Tuning a nanobody against a lipoyl-binding domain

The target was a lipoyl-binding domain-containing protein from Actinomycetota: MAREVPRFVEPGASVAAGSLIAPMPGTVVRVAVEEGEAVTAGDVVLVLEAMKMEHTVTAPQDGVVVEINARQGQTVDGGYVLAVLAAGEQS

The starting binder was this nanobody, numbered sequentially along its chain: QVQLVESGGGLVQAGGSLRLSCAASGFTGEPFMEAWYRQAPGKEREWVAAIVLLLDSTKYADSVKGRFTISRDNAKNTVYLQMNSLKPEDTAVYYCYVQFENNYWGQGTQVTVSA

Computed backbone of the complex, before any changes:
Amino acid sequence: MAREVPRFVEPGASVAAGSLIAPMPGTVVRVAVEEGEAVTAGDVVLVLEAMKMEHTVTAPQDGVVVEINARQGQTVDGGYVLAVLAAGEQS
Amino acid sequence: QVQLVESGGGLVQAGGSLRLSCAASGFTGEPFMEAWYRQAPGKEREWVAAIVLLLDSTKYADSVKGRFTISRDNAKNTVYLQMNSLKPEDTAVYYCYVQFENNYWGQGTQVTVSA
Repeated sequence: MAREVPRFVEPGASVAAGSLIAPMPGTVVRVAVEEGEAVTAGDVVLVLEAMKMEHTVTAPQDGVVVEINARQGQTVDGGYVLAVLAAGEQS
Repeated sequence: QVQLVESGGGLVQAGGSLRLSCAASGFTGEPFMEAWYRQAPGKEREWVAAIVLLLDSTKYADSVKGRFTISRDNAKNTVYLQMNSLKPEDTAVYYCYVQFENNYWGQGTQVTVSA
């Protein structure tokens, strides 16, 4: 069972359902959504600058933005939880 | 087998209070988030409140801020929604939601707020 494997899964590791984590260390360049906003799969949630390039962090599925845990200019390490999405019914 | 069981719904007059409960069982660890949604007749299901366990925070939709409070009893594996100052527009079926390896939903409990 994957949850029984000690320290194999980082705290805040995204499952497909809703958590967005930083894939590498970087600086938040832009936050493109607001808490409470409905999103569609593929919508840009925020942008990181890492390794001299901008990396978009997108919604993995349709949902609602429950919490944004990052702000423009913030430096984050890999594994940092950037945002939490919940499943949603889209209009 | 994961199960979510809501309770505490009912009929209440405007201005009144109600407390919903969602008892969870069958999880082998802690979920990432627990939340309440609601669906009014003829409308889409909407998010209401969440405990984001992953970040140790609580969040609310603008329409319920200051009136509703989400909380959790870790010993009972139960999440609550305290609803105060209820309005007729709060009338809906309320659903418990748990985010873990999958999305899990309860079957809903009816809340009806009469004028």

The site centred on target strands carrying Val64, Val66, Glu67 and Val84 through Ala86, bordered by loops bearing Ala16, Glu35, Val81 and Ala87. Much of that surface was small and nonpolar, with acidic side chains to one side. The nanobody met it with all three CDR loops and with framework residues, including Tyr37 and Trp47. No affinity was measured here, and every structure and outcome is a computed prediction. Each trial mutated the current lead, the best design up to then, and was compared with it.

Trial 1, Phe32Tyr + Val52Asp, was predicted to be a strongly affinity-reducing change. Binder Phe32, in CDR1, had made no steady contact, while Val52, in CDR2, had rested on target Val84. The variant could not be placed reliably. A charge against a valine was the likelier culprit, though the pair was not separated.

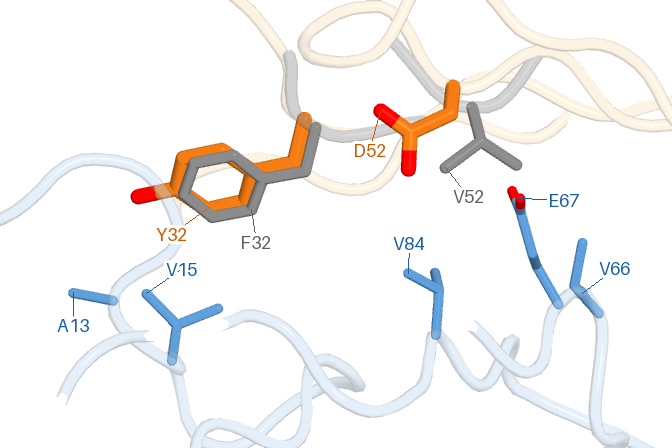
Phe32Tyr + Val52Asp overlaid on the earlier pose near target Val66 and Val84, with old side chains gray, new ones orange and target residues blue. Throughout, dashed lines are the polar contacts of just the one model drawn; a bond that most other predictions lack is treated as absent in the text.

Following Thr28Arg + Leu55Asp in trial 2, the binder was expected to bind far less tightly. Its CDR1 Thr28 had only grazed target Arg3, but CDR2 Leu55 had lain across target Glu67, Asn69, Val81 and Val84. No dependable pose emerged. Aspartate would plausibly cover the valines poorly and repel the glutamate.

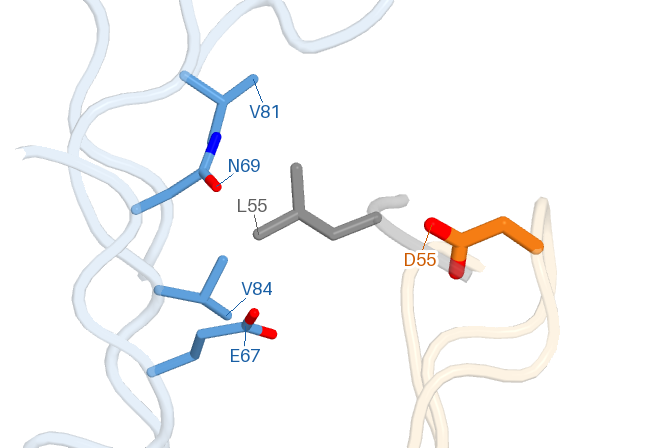
Leu55Asp overlaid on the earlier pose, with target Glu67, Asn69, Val81 and Val84.

In trial 3, Gly29Ser made the nanobody a roughly equivalent binder in the prediction. Neither residue at this CDR1 position steadily touched the target. Binder Leu55 picked up target Arg7 to no evident benefit, and the starting design remained the current lead.

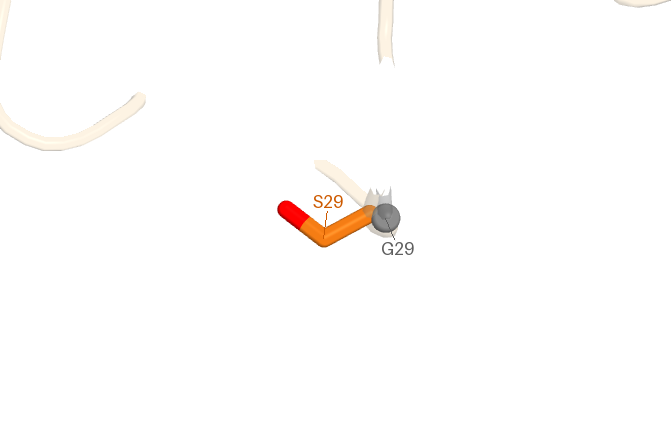
Gly29Ser, with the old binder overlaid on the new pose and no target residue close enough to draw.

The Leu55Thr + Asn103Trp variant of trial 4 looked like a far worse binder when modelled. It shortened the binder leucine spanning target Val81 and Val84 and enlarged the CDR3 asparagine lying against target Ala87. Lost coverage or crowding could each explain why no convincing complex formed.

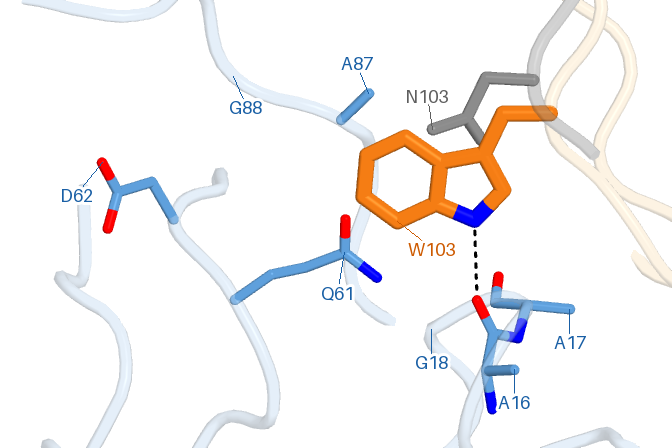
Asn103Trp near target Gln61, Ala87 and Gly88.

Trial 5 introduced Phe32Asp, and this variant was predicted to be the stronger binder. Where the phenylalanine had found no steady partner, binder Asp32 formed a hydrogen bond with target Ser19. A short carboxylate suits a serine hydroxyl, and that pairing probably supplied the gain. This became the current lead.

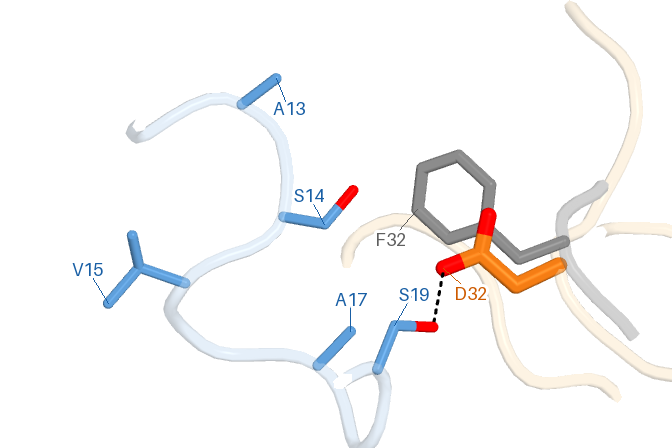
Phe32Asp near target Val15, Ala17 and Ser19.

With Leu54Pro + Ser57Arg, in trial 6, the binder lost a great deal of predicted affinity. In CDR2, Leu54 had touched target Val81 and Ser57 had hydrogen-bonded to target Glu67. Arginine might seem a natural partner for glutamate, yet the pose became uncertain. Its length may not have fitted, or proline may have distorted the loop.

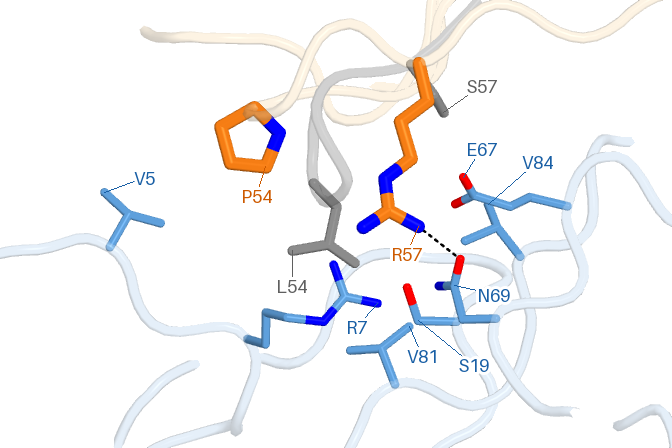
Leu54Pro + Ser57Arg near target Glu67, Asn69 and Val81.

Trial 7, Leu53Glu + Gln99His, was computed to reduce affinity sharply. Binder Leu53 in CDR2 had no steady contact, whereas Gln99 in CDR3 had hydrogen-bonded to the backbone of target Leu85. The variant found no trustworthy placement, perhaps because a rigid ring could not reproduce the reach of the glutamine amide.

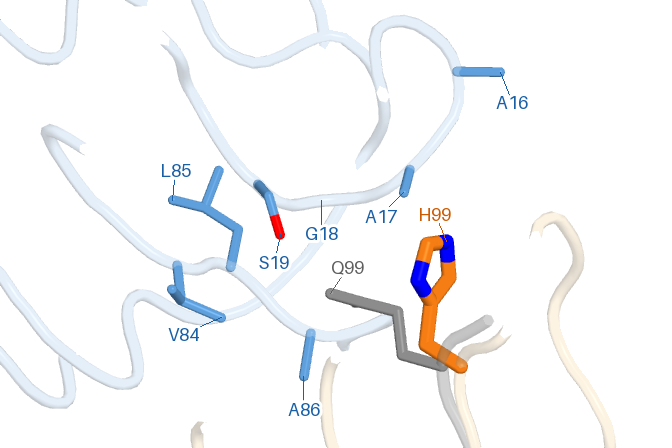
Gln99His overlaid on the earlier pose near target Ala17, Leu85 and Ala86.

Following Leu54Ile + Phe100Gly in trial 8, the binder was expected to bind more tightly. Its Ile54 kept target Val81 and also reached Val9, while Gly100 in CDR3 brushed target Val15 and Ala16, where phenylalanine had made no steady contact. Binder Met33 lost target Val84, and Tyr97 lost its hydrogen bond to the target Ala87 backbone. Better nonpolar fit, a freer loop, or both may have outweighed those losses. Both mutations joined Asp32 in the current lead.

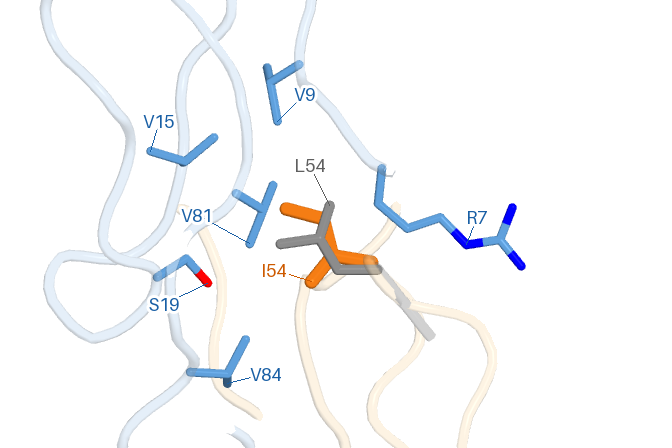
Leu54Ile near target Val9, Val81 and Val84.

In trial 9, Asp32Tyr + Glu101Ile made the nanobody a much poorer predicted binder. Its Asp32 had by then been hydrogen-bonding to both target Ser19 and the Ala16 backbone, and tyrosine merely leaned on Ser19. In CDR3, isoleucine gave up the contact Glu101 had with target Ser14. The whole pose shifted, possibly for want of those polar anchors.

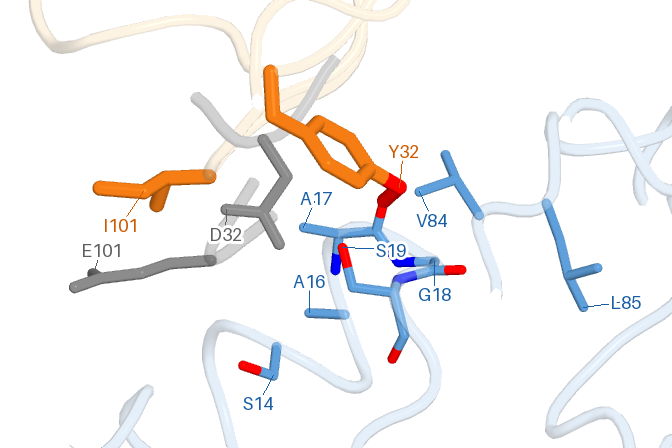
Asp32Tyr + Glu101Ile near target Ser14, Ala16 and Ser19.

The Ser57Glu variant of trial 10 looked far worse than the current lead in the modelling, with no reliable pose. It replaced the binder hydroxyl that bonded to target Glu67 with a longer, negatively charged group. Repulsion and extra bulk were both plausible causes.

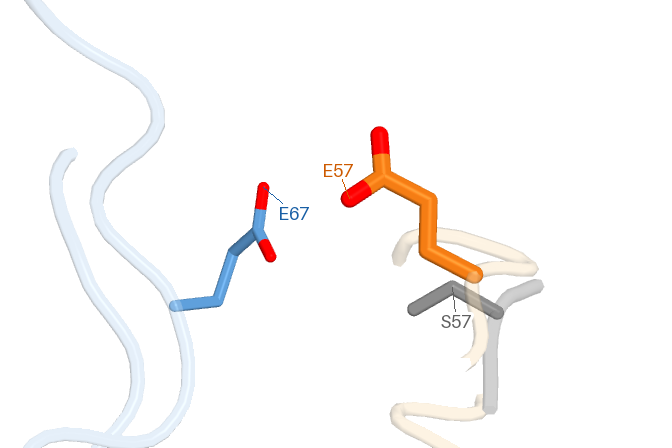
Ser57Glu beside target Glu67.

Trial 11 introduced Met33Thr + Tyr97His, giving much the weaker binder by prediction. In CDR1, Met33 had pressed against target Val66 and Ala86, but threonine only skimmed Val84. In CDR3, histidine lost the contact of Tyr97 with target Ala87. The pose moved, and binder Asp32 let go of target Ser19. The smaller, more polar pair apparently left this surface poorly covered.

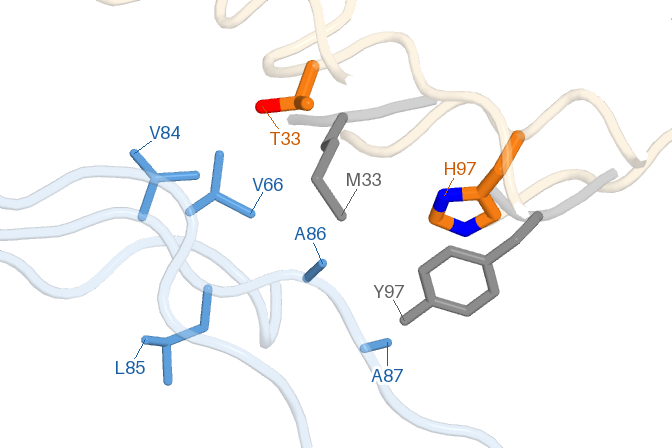
Met33Thr + Tyr97His near target Val66, Ala86 and Ala87.

With Met33Leu + Glu101Tyr, in trial 12, the binder gained predicted affinity. Its Leu33 kept target Val66 and Ala86, and Tyr101 lay on target Ala13, where the glutamate had touched Ser14. Binder Trp105 gained target Ala87, while Leu55 lost a contact with target Arg7. Added nonpolar contact may have helped, but neither mutation could take the credit alone. Both were carried into the current lead.

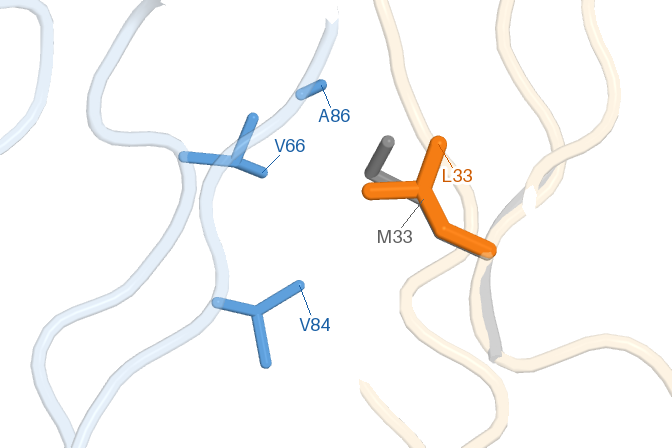
Met33Leu near target Val66, Val84 and Ala86, with the old binder overlaid on the new pose.

Trial 13, Leu33Asp, was a severely affinity-reducing change in the calculation, and the complex was no longer well defined. Aspartate resembles leucine in size, so the likely problem was burying a charge against target Val66 and Ala86, whose side chains offered it no partner.

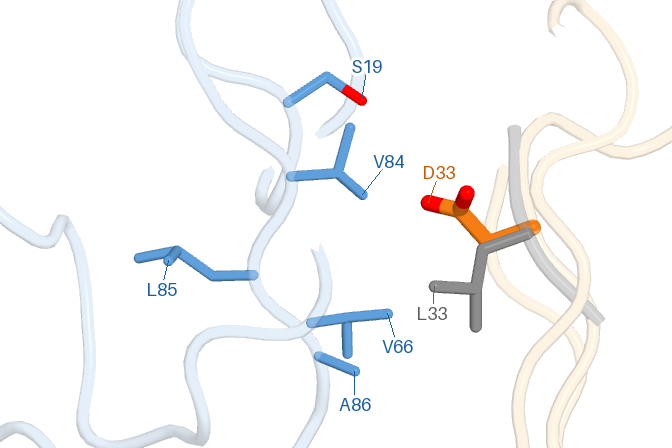
Leu33Asp overlaid on the earlier pose near target Val66, Val84 and Ala86.

Following Leu55Arg + Gln99Trp in trial 14, the binder was expected to bind far more weakly. The mutations removed its leucine from target Val81 and Val84 and its amide from the target Leu85 backbone. No credible pose remained, so any attraction between arginine and target Glu67 was apparently insufficient.

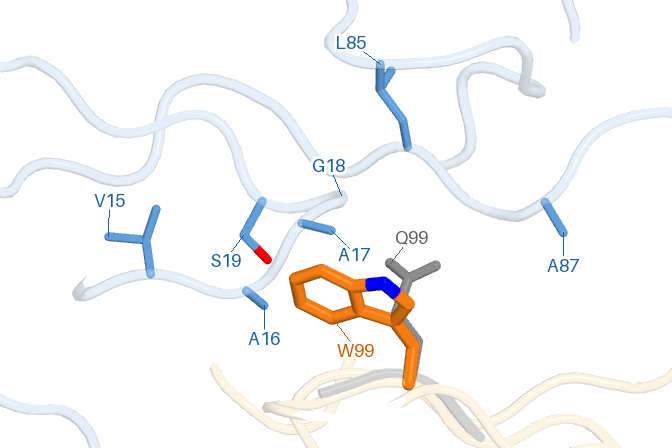
Gln99Trp overlaid on the earlier pose near target Ala16, Ala17 and Leu85.

In trial 15, Leu33Asn + Val52Thr made the nanobody a far poorer modelled binder, again without a settled pose. Both mutations roughly preserved size while adding polarity, opposite target Val66 and Ala86 in one case and Val84 in the other. This suggested that shape alone was not enough on that patch.

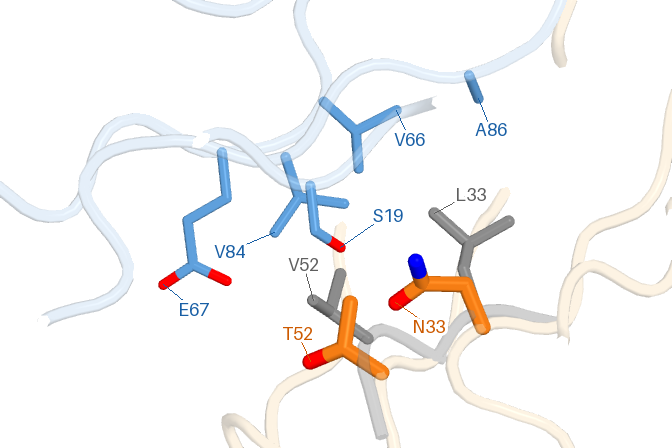
Leu33Asn + Val52Thr overlaid on the earlier pose near target Val66, Val84 and Ala86.

The Lys59His variant of trial 16 looked like a worse binder in the prediction. In CDR2, Lys59 had formed a salt bridge with target Glu35 while lying along Val66 and Glu67. Histidine stayed against those two and added hydrogen bonds to Glu67 and the Val66 backbone, but lost the bridge. Contact with target Val84 also passed from binder Leu55 to Ile54. The charge pair seemed worth more than the new bonds.

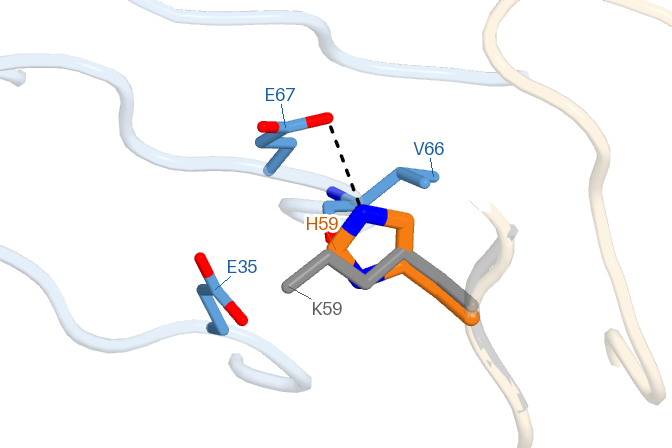
Lys59His near target Glu35, Val66 and Glu67.

Trial 17 introduced Asp32Met, which was predicted to be the weaker binder. The aspartate had sat against target Ala16 and hydrogen-bonded to Ser19, whereas methionine scarcely reached Ser19. As a single mutation, it supported the inference that this position benefited from a good hydrogen-bond acceptor.

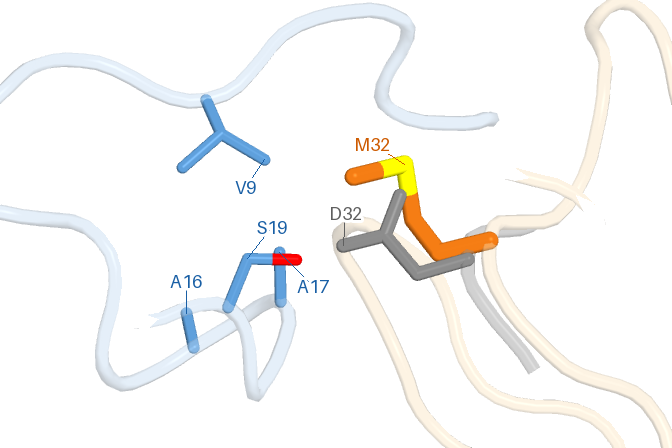
Asp32Met near target Ala16, Ala17 and Ser19.

With Ser57Thr + Gly100Asp, in trial 18, the binder lost much of its predicted affinity. Its Thr57 kept the hydrogen bond to target Glu67, and Asp100 made a backbone-to-backbone bond with target Ala17. Binder Tyr97 and Asn103 gained hydrogen bonds to the target Ala87 backbone and Gln61, respectively, while Trp105 left Ala87. These contacts did not explain so large a loss.

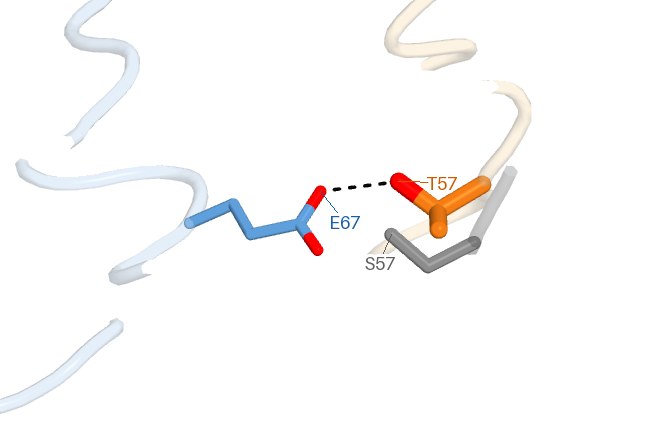
Ser57Thr beside target Glu67.

Trial 19, Gly100Tyr, was computed to be an affinity-reducing change. Like glycine, the tyrosine only brushed target Ala16. Binder Tyr97 and Asn103 gained the same bonds as in the previous trial, Trp105 again left target Ala87, and binder Glu44 lost target Glu89. A side chain at position 100 may have nudged CDR3 into a less favorable arrangement.

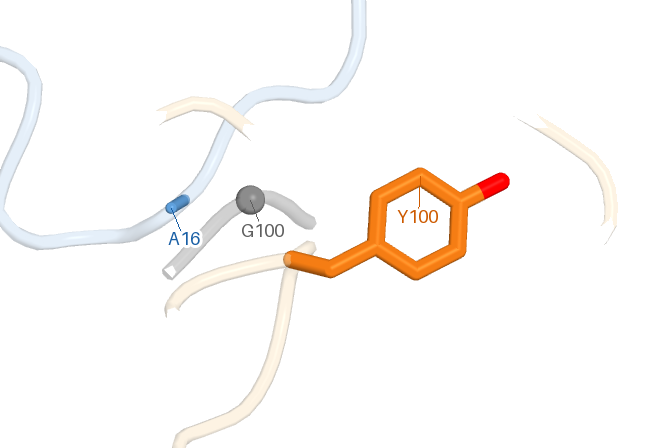
Gly100Tyr beside target Ala16.

The best design overall came from trial 12 and carried Phe32Asp + Met33Leu + Leu54Ile + Phe100Gly + Glu101Tyr. It was predicted to bind far better than the starting nanobody, with a confidently modelled interface.

Its sequence was: QVQLVESGGGLVQAGGSLRLSCAASGFTGEPDLEAWYRQAPGKEREWVAAIVLILDSTKYADSVKGRFTISRDNAKNTVYLQMNSLKPEDTAVYYCYVQGYNNYWGQGTQVTVSA

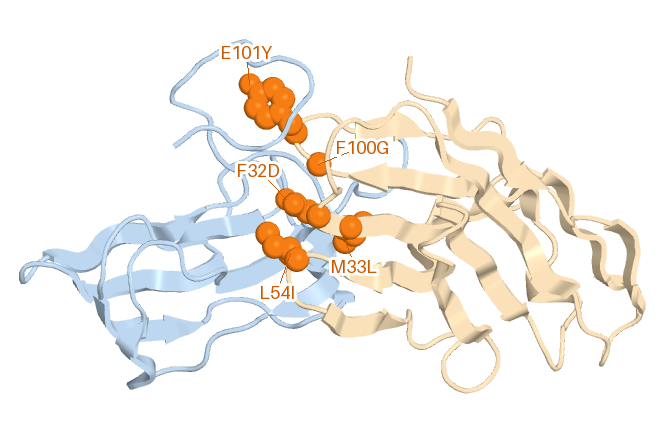
The final complex, with the target pale blue, the binder pale orange and side chains that differ from the start as orange spheres.

What the predictions favored was a nonpolar centre with well-placed polar partners around it. Binder Leu33, Val52, Ile54 and Leu55 covered target Val66, Val81, Val84 and Ala86, and every variant that made one of those positions polar or charged fared far worse, although most carried a second mutation. Binder Trp47 lay on target Val64 and Val66, Tyr37, Tyr97 and Trp105 gathered around target Ala87, and Tyr101 rested on target Ala13. Of these aromatics, Tyr37, Trp47 and Trp105 were never varied.

Around that centre, the predictions favored a short acceptor, aspartate, at binder position 32 for target Ser19, a small serine at 57 for target Glu67, and a positive lysine at 59 for target Glu35. They also favored glutamine at 99 for the target Leu85 backbone, on the evidence of paired mutations only, and glycine at 100. The predictions argued against polarity on the valine patch, long charged side chains at 57, bulk at 32 or 100, and assuming that extra hydrogen bonds would raise the predicted affinity.